Target, the HicA toxin of a Nitrosomonas nitrosa toxin-antitoxin system (possibly one domain of it): MLQSWHHDTPEKYIDPLLVTEYSYTMNKADKLIEKLRNSPNGIGFTDFEAALARLGWKFDRQSGSHRLWISPKGARLPLQANGPKAKGYQVKQFLKIYDQEEKI

Starting binder, a 118-residue nanobody (VHH): QVQLVESGGGLVQAGGSLRLSCAASRSTISNYIIGWYRQAPGKQRELVADISSDGSTGYADSVKGRFTIARDNAKNTAYLQMNSLKPEDTAVYYCNALSLEGEEEALWGQGTQVTVSS

The predicted pose of the binder on its target:
């Protein structure tokens, strides 16, 4: 029920349609993160590394079979492919770091 | 699960040297990436140096040429040699171990204070 008509508050009324449009629009990072949460075993290794780069992570170096990535706040994540796929537990490790860094 | 204890911090004059040690127990560090982070008052924690299991190293630009990280797997210890110390190196230094295998979270020592006086 819209309240644009009868009991005025001292504060400005915010157009519900504008707020609704704003609320349904997710940024690209939020959409990427939600995909990873829903399907951590469903991303290819190359796509996962591309996602890290898009989120501001930096590839540091390869050491043996591991590819070391550094988060925007300096956390480390060593990745190792499982054939063409990323390892689901490494995607979950990424998500834990991401969540911790967004809170700070 | 590995436990880490840092040592070697203290007060030193500018231009001096300190050697930090990160002694591990309860497990070997051979399959860990060992890193040193530092945090000065009012600043975010920053990565200073790290060393991978194969001996490869990385350094922050602010310490390149002055700091050297090393590991001795037989002694289950990693070291940070800090030369030509500057007042801006003043911070609490933390050792960090990151497992290459399994789902372990990164493990942290309690930290050691380094204070560089001018």
């Amino acid at each position: 029920m819209l309240q644009s008509w009868h009991h005025d508050t001292p504060e400005k009324y915010i157009d519900p349609l504008l707020v609704t449009e704003y609320s349904y629009t997710m940024n690209k990072a939020d959409k990427l993160i939600e995909k990873l949460r829903n399907s951590p075993n469903g991303i290819g290794f190359t796509d996962f590394e591309a996602a890290l780069a898009r989120l501001g992570w930096k590839f540091d170096r390869q050491s043996g079979s591991h590819r070391l990535w550094i988060s925007p706040k300096g956390a480390r994540l060593p990745l190792q492919a499982n054939g063409p796929k990323a390892k689901g537990y490494q995607v979950k490790q990424f998500l834990k770091i991401y969540d911790q860094e967004e809170k700070i | 699960q590995v436990q880490l204890v840092e040592s070697g911090g203290g007060l030193v004059q500018a231009g001096g040297s300190l050697r930090l040690s990160c002694a591990a127990s309860r497990s070997t560090i051979s399959n860990y990436i060992i890193g040193w982070y530092r945090q000065a008052p009012g600043k975010q924690r920053e990565l200073v140096a790290d060393i991978s299991s194969d001996g490869s190293t990385g350094y922050a630009d602010s310490v390149k040429g002055r700091f050297t990280i090393a590991r001795d797997n037989a002694k289950n210890t990693a070291y940070l040699q800090m030369n030509s110390l500057k007042p801006e190196d003043t911070a609490v230094y933390y050792c960090n171990a990151l497992s290459l295998e399994g789902e372990e979270e990164a493990l942290w020592g309690q930290g050691t204070q380094v204070t560089v006086s001018s």

The site lay mainly on the target's strands, around D60, R61, S63, H66, L68, G74, R76 and P78, and extended to Y89, Q93 and K96 on helical surface. All structures and binding changes here were computed, and none was measured. Numbering runs sequentially along each chain rather than by an antibody scheme. Every substitution was made in the binder, starting from the best design so far, called the parent.

## Variant 1: E105P

E105 in CDR3 formed a salt bridge with target K96. Following E105P, the binder was predicted to bind about as tightly as the parent, which was retained. Proline made no steady contact, so the bridge seemed to contribute little.

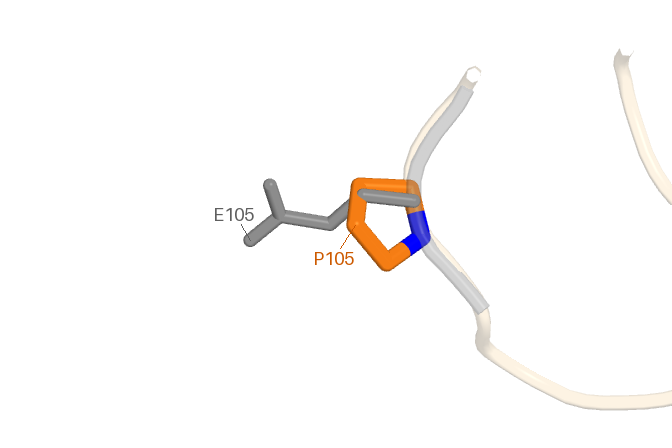
E105P with no target residue near enough to draw; close-ups show old side chains in gray, new ones in orange and target residues in blue. These views use one predicted model apiece and draw its polar contacts as dashes; a bond that most other predictions lack is treated as absent in the text.

## Variant 2: D50E, S99L, E103R

D50 in CDR2 bridged target R61 and R76, close to the like-charged D60. In CDR3, S99 grazed target P78 and E103 packed on Y89. The combination was predicted to be highly unfavorable for binding and was dropped. The complex could not be modelled reliably. A longer acid may have fitted poorly between the arginines, but no substitution could be blamed individually.

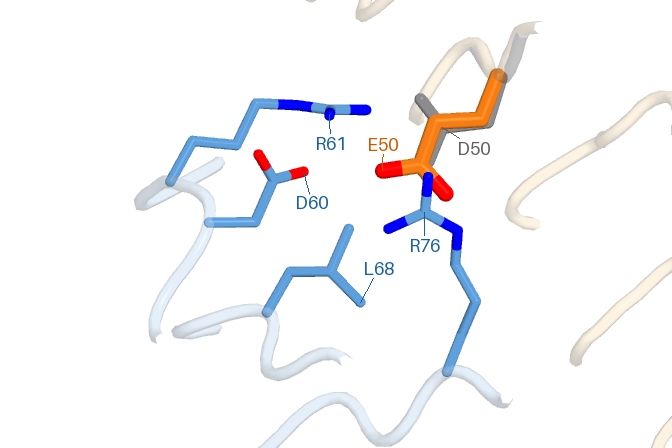
D50E laid onto the parent's pose, with target D60, R61, L68 and R76.

## Variant 3: I33L

I33 in CDR1 packed on target L68. Per the model, binding after I33L moved upward, and this became the parent. Leucine kept L68 and also reached target R76, perhaps because branching farther from the backbone suited that surface. CDR2 adjusted too: S52 switched its hydrogen bond from target R61 to S63, and D54 gained one to the target's G64 backbone.

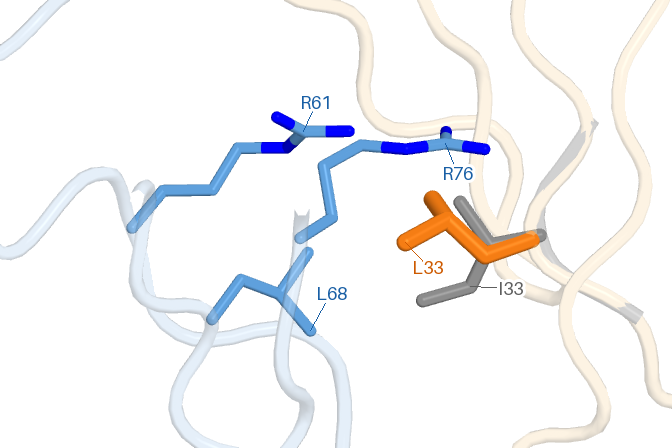
I33L with target R61, L68 and R76.

## Variant 4: I34V, D54G, E103V

I34 in CDR1 brushed target R76, D54 packed on target S63 and hydrogen-bonded to it and G64, and E103 rested on target Y89. The set was a large predicted loss for binding and was discarded. V34 and V103 kept their predecessors' contacts, whereas G54 had no steady partner. Losing the side chain at 54 was thus the likeliest cause, though it was not isolated.

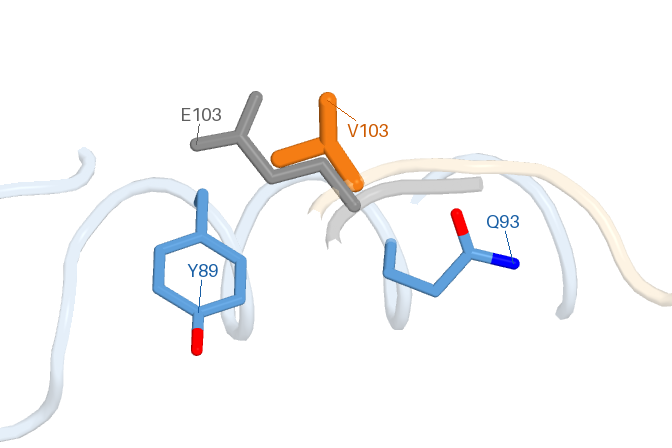
E103V with target Y89 and Q93.

## Variant 5: D50Y

This substitution replaced only the aspartate that paired with target R61 and R76. The expectation from modelling was that D50Y greatly weakened binding, so the parent stayed. No dependable binding mode emerged. Tyrosine removed the charge that complemented both arginines and probably crowded them as well.

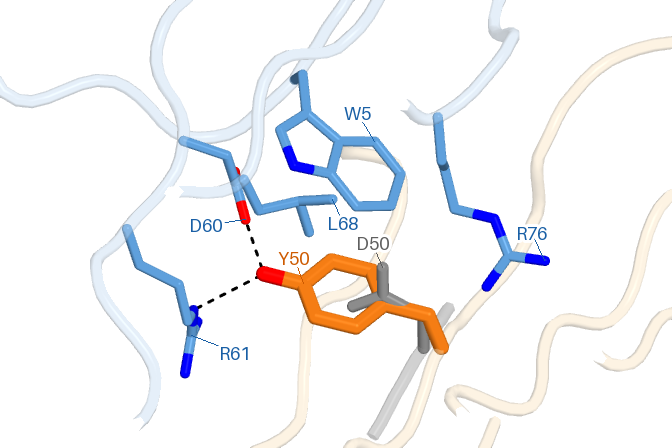
D50Y with target D60, R61, L68 and R76.

## Variant 6: G58Y, L100M

G58 in CDR2 only skimmed target R61. L100 in CDR3 packed on target H66 and P78, and its backbone hydrogen-bonded to H66. With both substitutions applied, predicted binding went up, and the pair was carried forward.

Y58 packed on target D60 and I70, while M100 kept the leucine's contacts and added L68. Elsewhere, binder Q44 met target K73, S56 packed on R61, and the G102 backbone bonded to Y89. A ring where there had been no side chain and a longer, flexible methionine plausibly covered more surface, though their shares could not be separated.

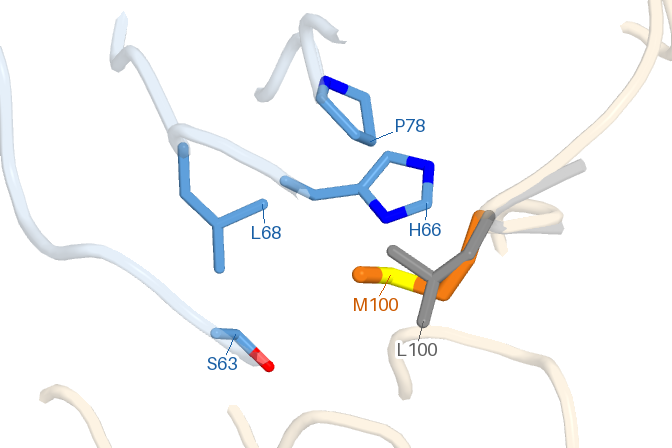
L100M with target S63, H66, L68 and P78.

## Variant 7: G35E, D50G

G35 in CDR1 lay at the fringe of target R76, and D50 bridged both R61 and R76. Following these substitutions, the binder was predicted to bind far less tightly, and neither was kept. Its placement on the target was uncertain. An acid at 35 apparently could not stand in for the one at 50, and may itself have lacked room.

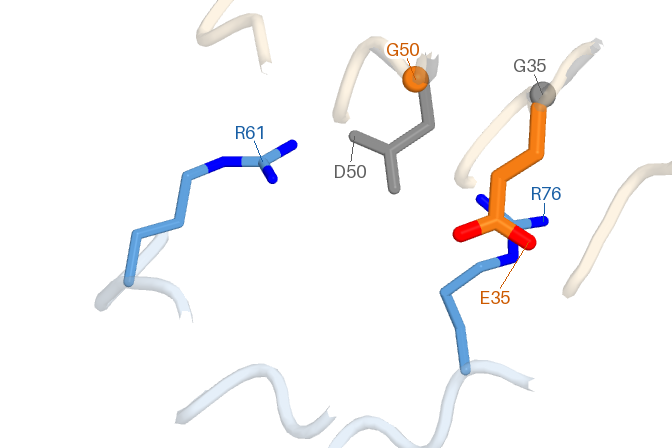
D50G and G35E laid onto the parent's pose, with target R61 and R76.

## Variant 8: D50T

Here D50, the partner of target R61 and R76, became a residue of similar size. D50T was computed to be strongly unfavorable for binding and was rejected. Again no convincing complex formed. Since threonine is small and polar but neutral, the result suggested that the arginines needed a negative charge opposite them.

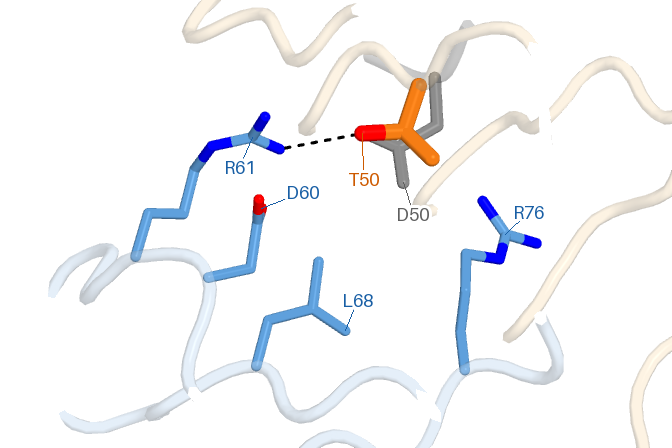
D50T with target D60, R61, L68 and R76.

## Variant 9: S56D, G102S

S56 in CDR2 packed on target R61 and hydrogen-bonded to it through side chain and backbone. The backbone of G102 in CDR3 bonded to target Y89 and Q93. Per the model, binding moved sharply downward, leaving the parent in place.

D56 only grazed target R61, Q62 and S63, and S102 kept just the Q93 bond. Packing on target G74, K73 and P78 was also lost. The new acid formed no salt bridge despite the nearby arginine, and either substitution may have disturbed a close fit.

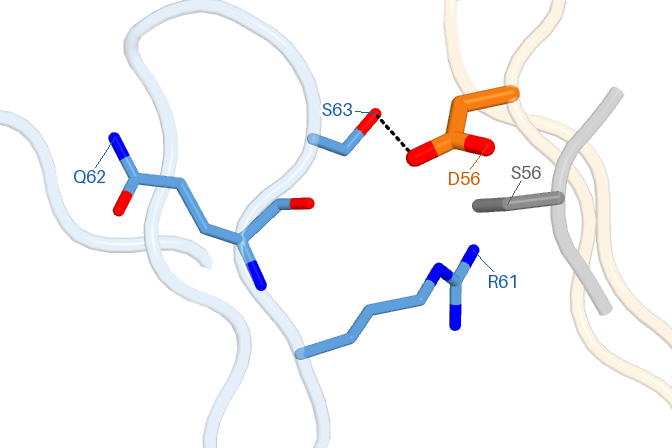
S56D with target R61, Q62 and S63.

## Variant 10: I34M

I34 had only marginal contact with target R76. I34M was predicted to be binding-neutral and was not adopted. Methionine had no steady target contact, consistent with a side chain facing the nanobody's core. Binder E101 newly packed on target H66, without evident benefit.

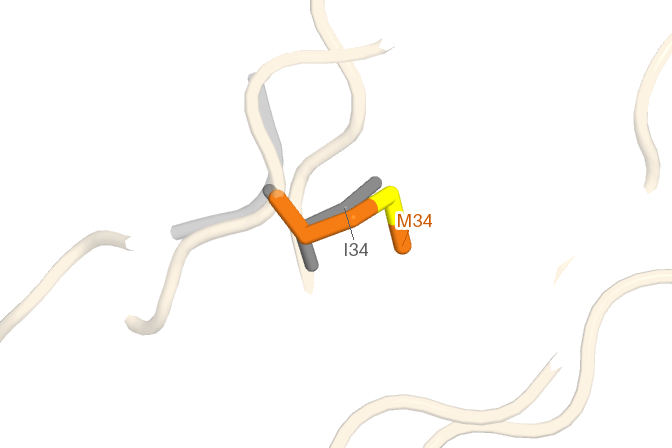
I34M, with no target residue near enough to draw.

## Variant 11: Y58N, M100L

Y58 covered target D60 and I70, and M100 lay against target H66, L68 and P78. The modelling suggested that this pair weakened binding, so it was set aside. N58 held D60 but lost I70, L100 lost L68, and binder Q44 left target K73. Reduced hydrophobic contact at either position could have been responsible.

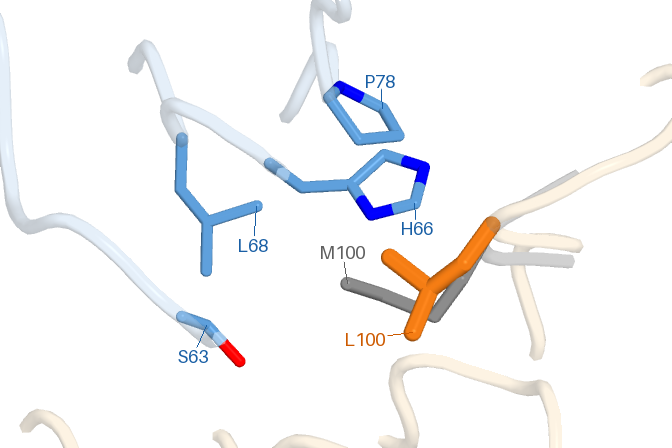
M100L with target S63, H66, L68 and P78.

## Variant 12: L33E, Y58W

L33 packed on target R76, and Y58 on target D60 and I70. With the two substitutions applied, predicted binding went down steeply, and the parent stood. No trustworthy pose was available to explain this. A charge in a hydrophobic packing position and an oversized ring were both possible causes.

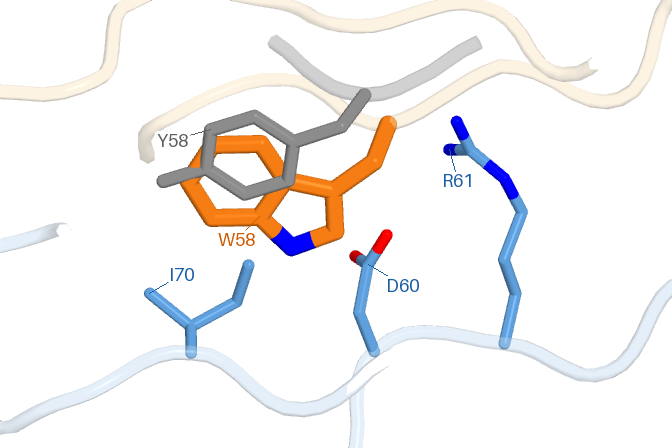
Y58W with target D60, R61 and I70.

## Variant 13: I34M, D54N, M100H

I34 brushed target R76, D54 bonded to target S63 and G64, and M100 packed on target H66, L68 and P78. Following these substitutions, the binder was expected to bind much less tightly, and the set was dropped. The model found no reliable arrangement. Because I34M alone had been neutral, suspicion fell on the altered hydrogen bonding at 54 or the rigid, polar ring at 100.

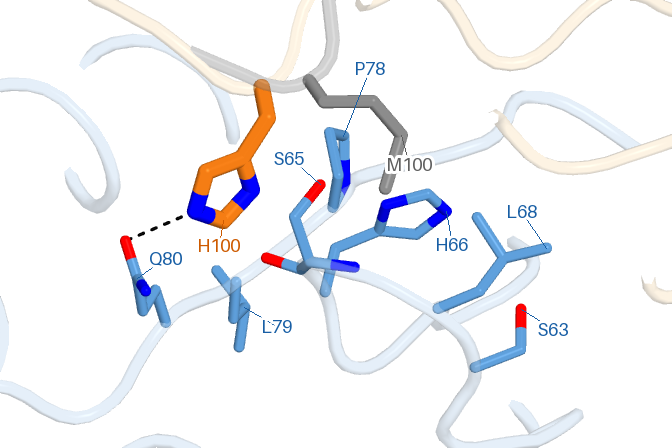
M100H with nearby target residues including H66, L68 and P78.

## Variant 14: I34M, L98I, S99L

L98 in CDR3 packed on target R76 and P78, while I34 and S99 only skimmed R76 and P78, respectively. The trio was predicted to be favorable for binding and became the parent.

I98 and L99 touched what their predecessors had, and M34 made no steady contact. The new interaction was a salt bridge from binder E101 to target K87. The substitutions may have shifted CDR3 into a better position, but none could be credited alone.

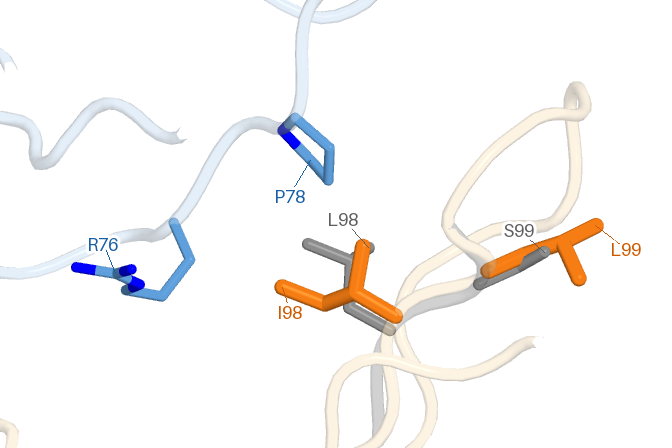
L98I and S99L with target R76 and P78.

## Variant 15: S52E, Y58W, I98L

S52 hydrogen-bonded to target S63, Y58 packed on target D60 and I70, and I98 on target R76 and P78. Per the model, binding moved far downward, and nothing was kept. The pose was too uncertain to read. Leucine had been accommodated at 98 before, so the larger residues at 52 and 58 were the more likely obstacles.

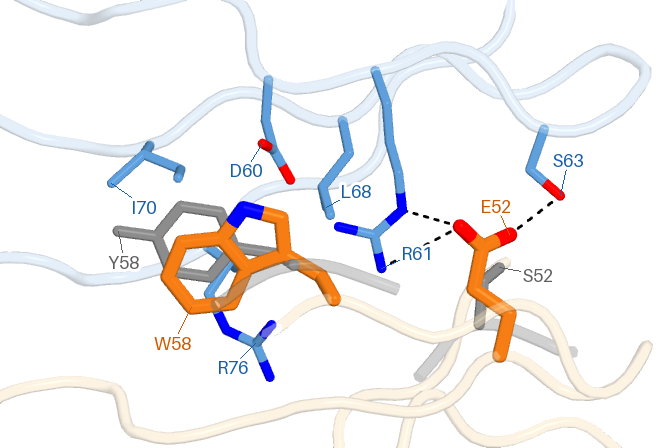
S52E and Y58W with target D60, R61, S63, L68, I70 and R76.

## Variant 16: Y58F, I98L

Y58 lay on target D60 and I70, and I98 on target R76 and P78. The pair was computed to be binding-neutral, and the parent was unchanged. Both replacements preserved those contacts, suggesting that the tyrosine hydroxyl was dispensable and that either isomer suited 98.

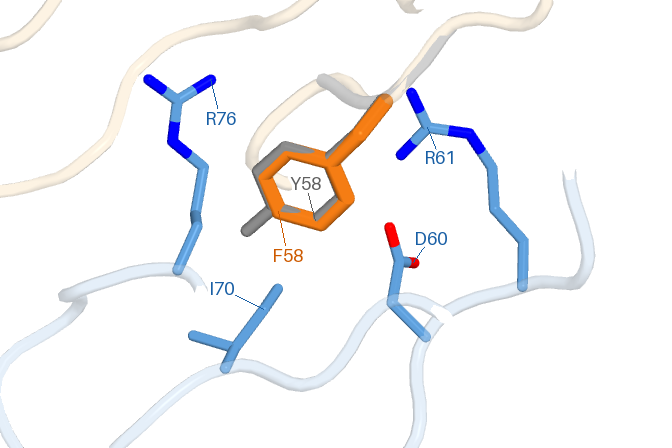
Y58F with target D60, R61, I70 and R76.

## Variant 17: D54Y, Y58G

D54 hydrogen-bonded to target S63 and G64, and Y58 packed on target D60 and I70. The prediction was that these substitutions left binding about unchanged, so the parent remained. Y54 packed on S63 and G64 without the hydrogen bonds, and G58 merely grazed target R61. New packing at 54 may have offset the loss at 58, or the ring at 58 may have mattered less than its contacts implied.

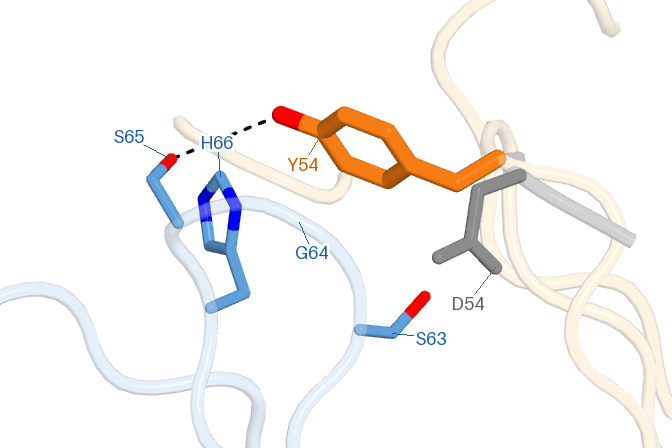
D54Y with target S63, G64, S65 and H66.

## Variant 18: S52V, T57D

In CDR2, S52 bonded to target S63, and T57 made slight contact with target R61. With both replaced, predicted binding went down, and the variant was discarded. V52 packed on S63 but could not hydrogen-bond, and D57 remained peripheral. Binder D54 also lost its S63 packing and G64 bond, so removing the serine hydroxyl may have loosened the loop, although T57D could have contributed.

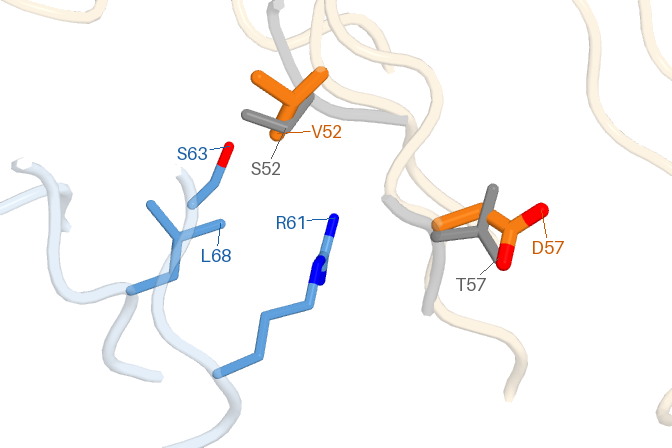
S52V and T57D with target R61, S63 and L68.

## Variant 19: E105P

E105 still bridged target K96 in the current parent. Following E105P, the binder was again predicted to bind about as tightly, and glutamate was retained. Proline had no steady contact, supporting the idea that this bridge was expendable.

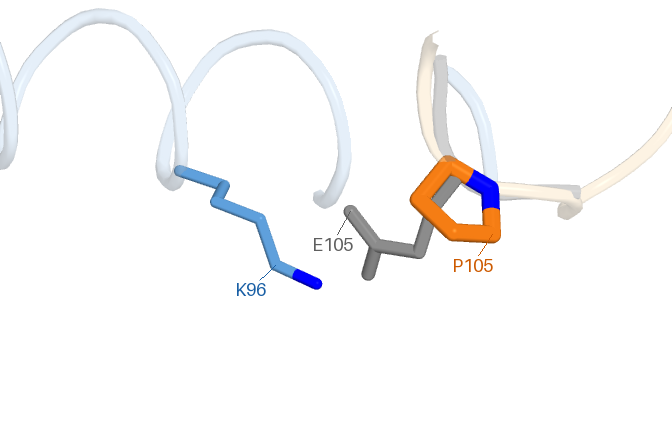
E105P with target K96.

## Final design and target preferences

The best design was variant 14, carrying I33L, I34M, G58Y, L98I, S99L and L100M. It was predicted to bind far better than the starting nanobody, with a confidently modelled interface.

Final sequence: QVQLVESGGGLVQAGGSLRLSCAASRSTISNYLMGWYRQAPGKQRELVADISSDGSTYYADSVKGRFTIARDNAKNTAYLQMNSLKPEDTAVYYCNAILMEGEEEALWGQGTQVTVSS

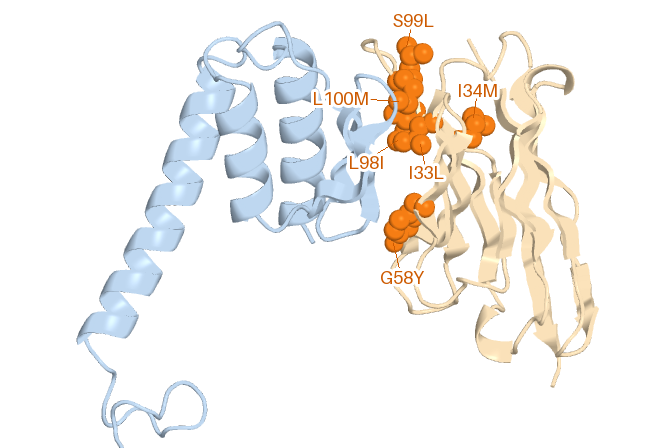
The final complex, with the target in pale blue, the binder in pale orange and side chains that differ from the start as orange spheres.

Above all, the predictions favored aspartate at binder position 50, facing target R61 and R76. Around it they favored hydrophobic packing: leucine at 33 against R76, leucine or isoleucine at 98 against R76 and P78, and methionine at 100 against H66. Tyrosine or phenylalanine at 58 suited target D60 and I70, though the ring could be spared when 54 was tyrosine.

The models also favored small hydrogen-bonding serines at binder 52 and 56, opposite target S63 and R61, and aspartate at 54 beside S63 and G64. Glycine at 102, whose backbone bonded to target Y89 and Q93, appeared worth keeping. Binder E105 was dispensable, and position 34 accepted isoleucine or methionine.

The clearest thing to avoid was replacing D50. On the weaker evidence of combined substitutions, the predictions also disfavored tryptophan at 58, glycine or asparagine at 54, histidine at 100, and added acids at 33, 35, 52, 56 or 57, despite the target's nearby arginines.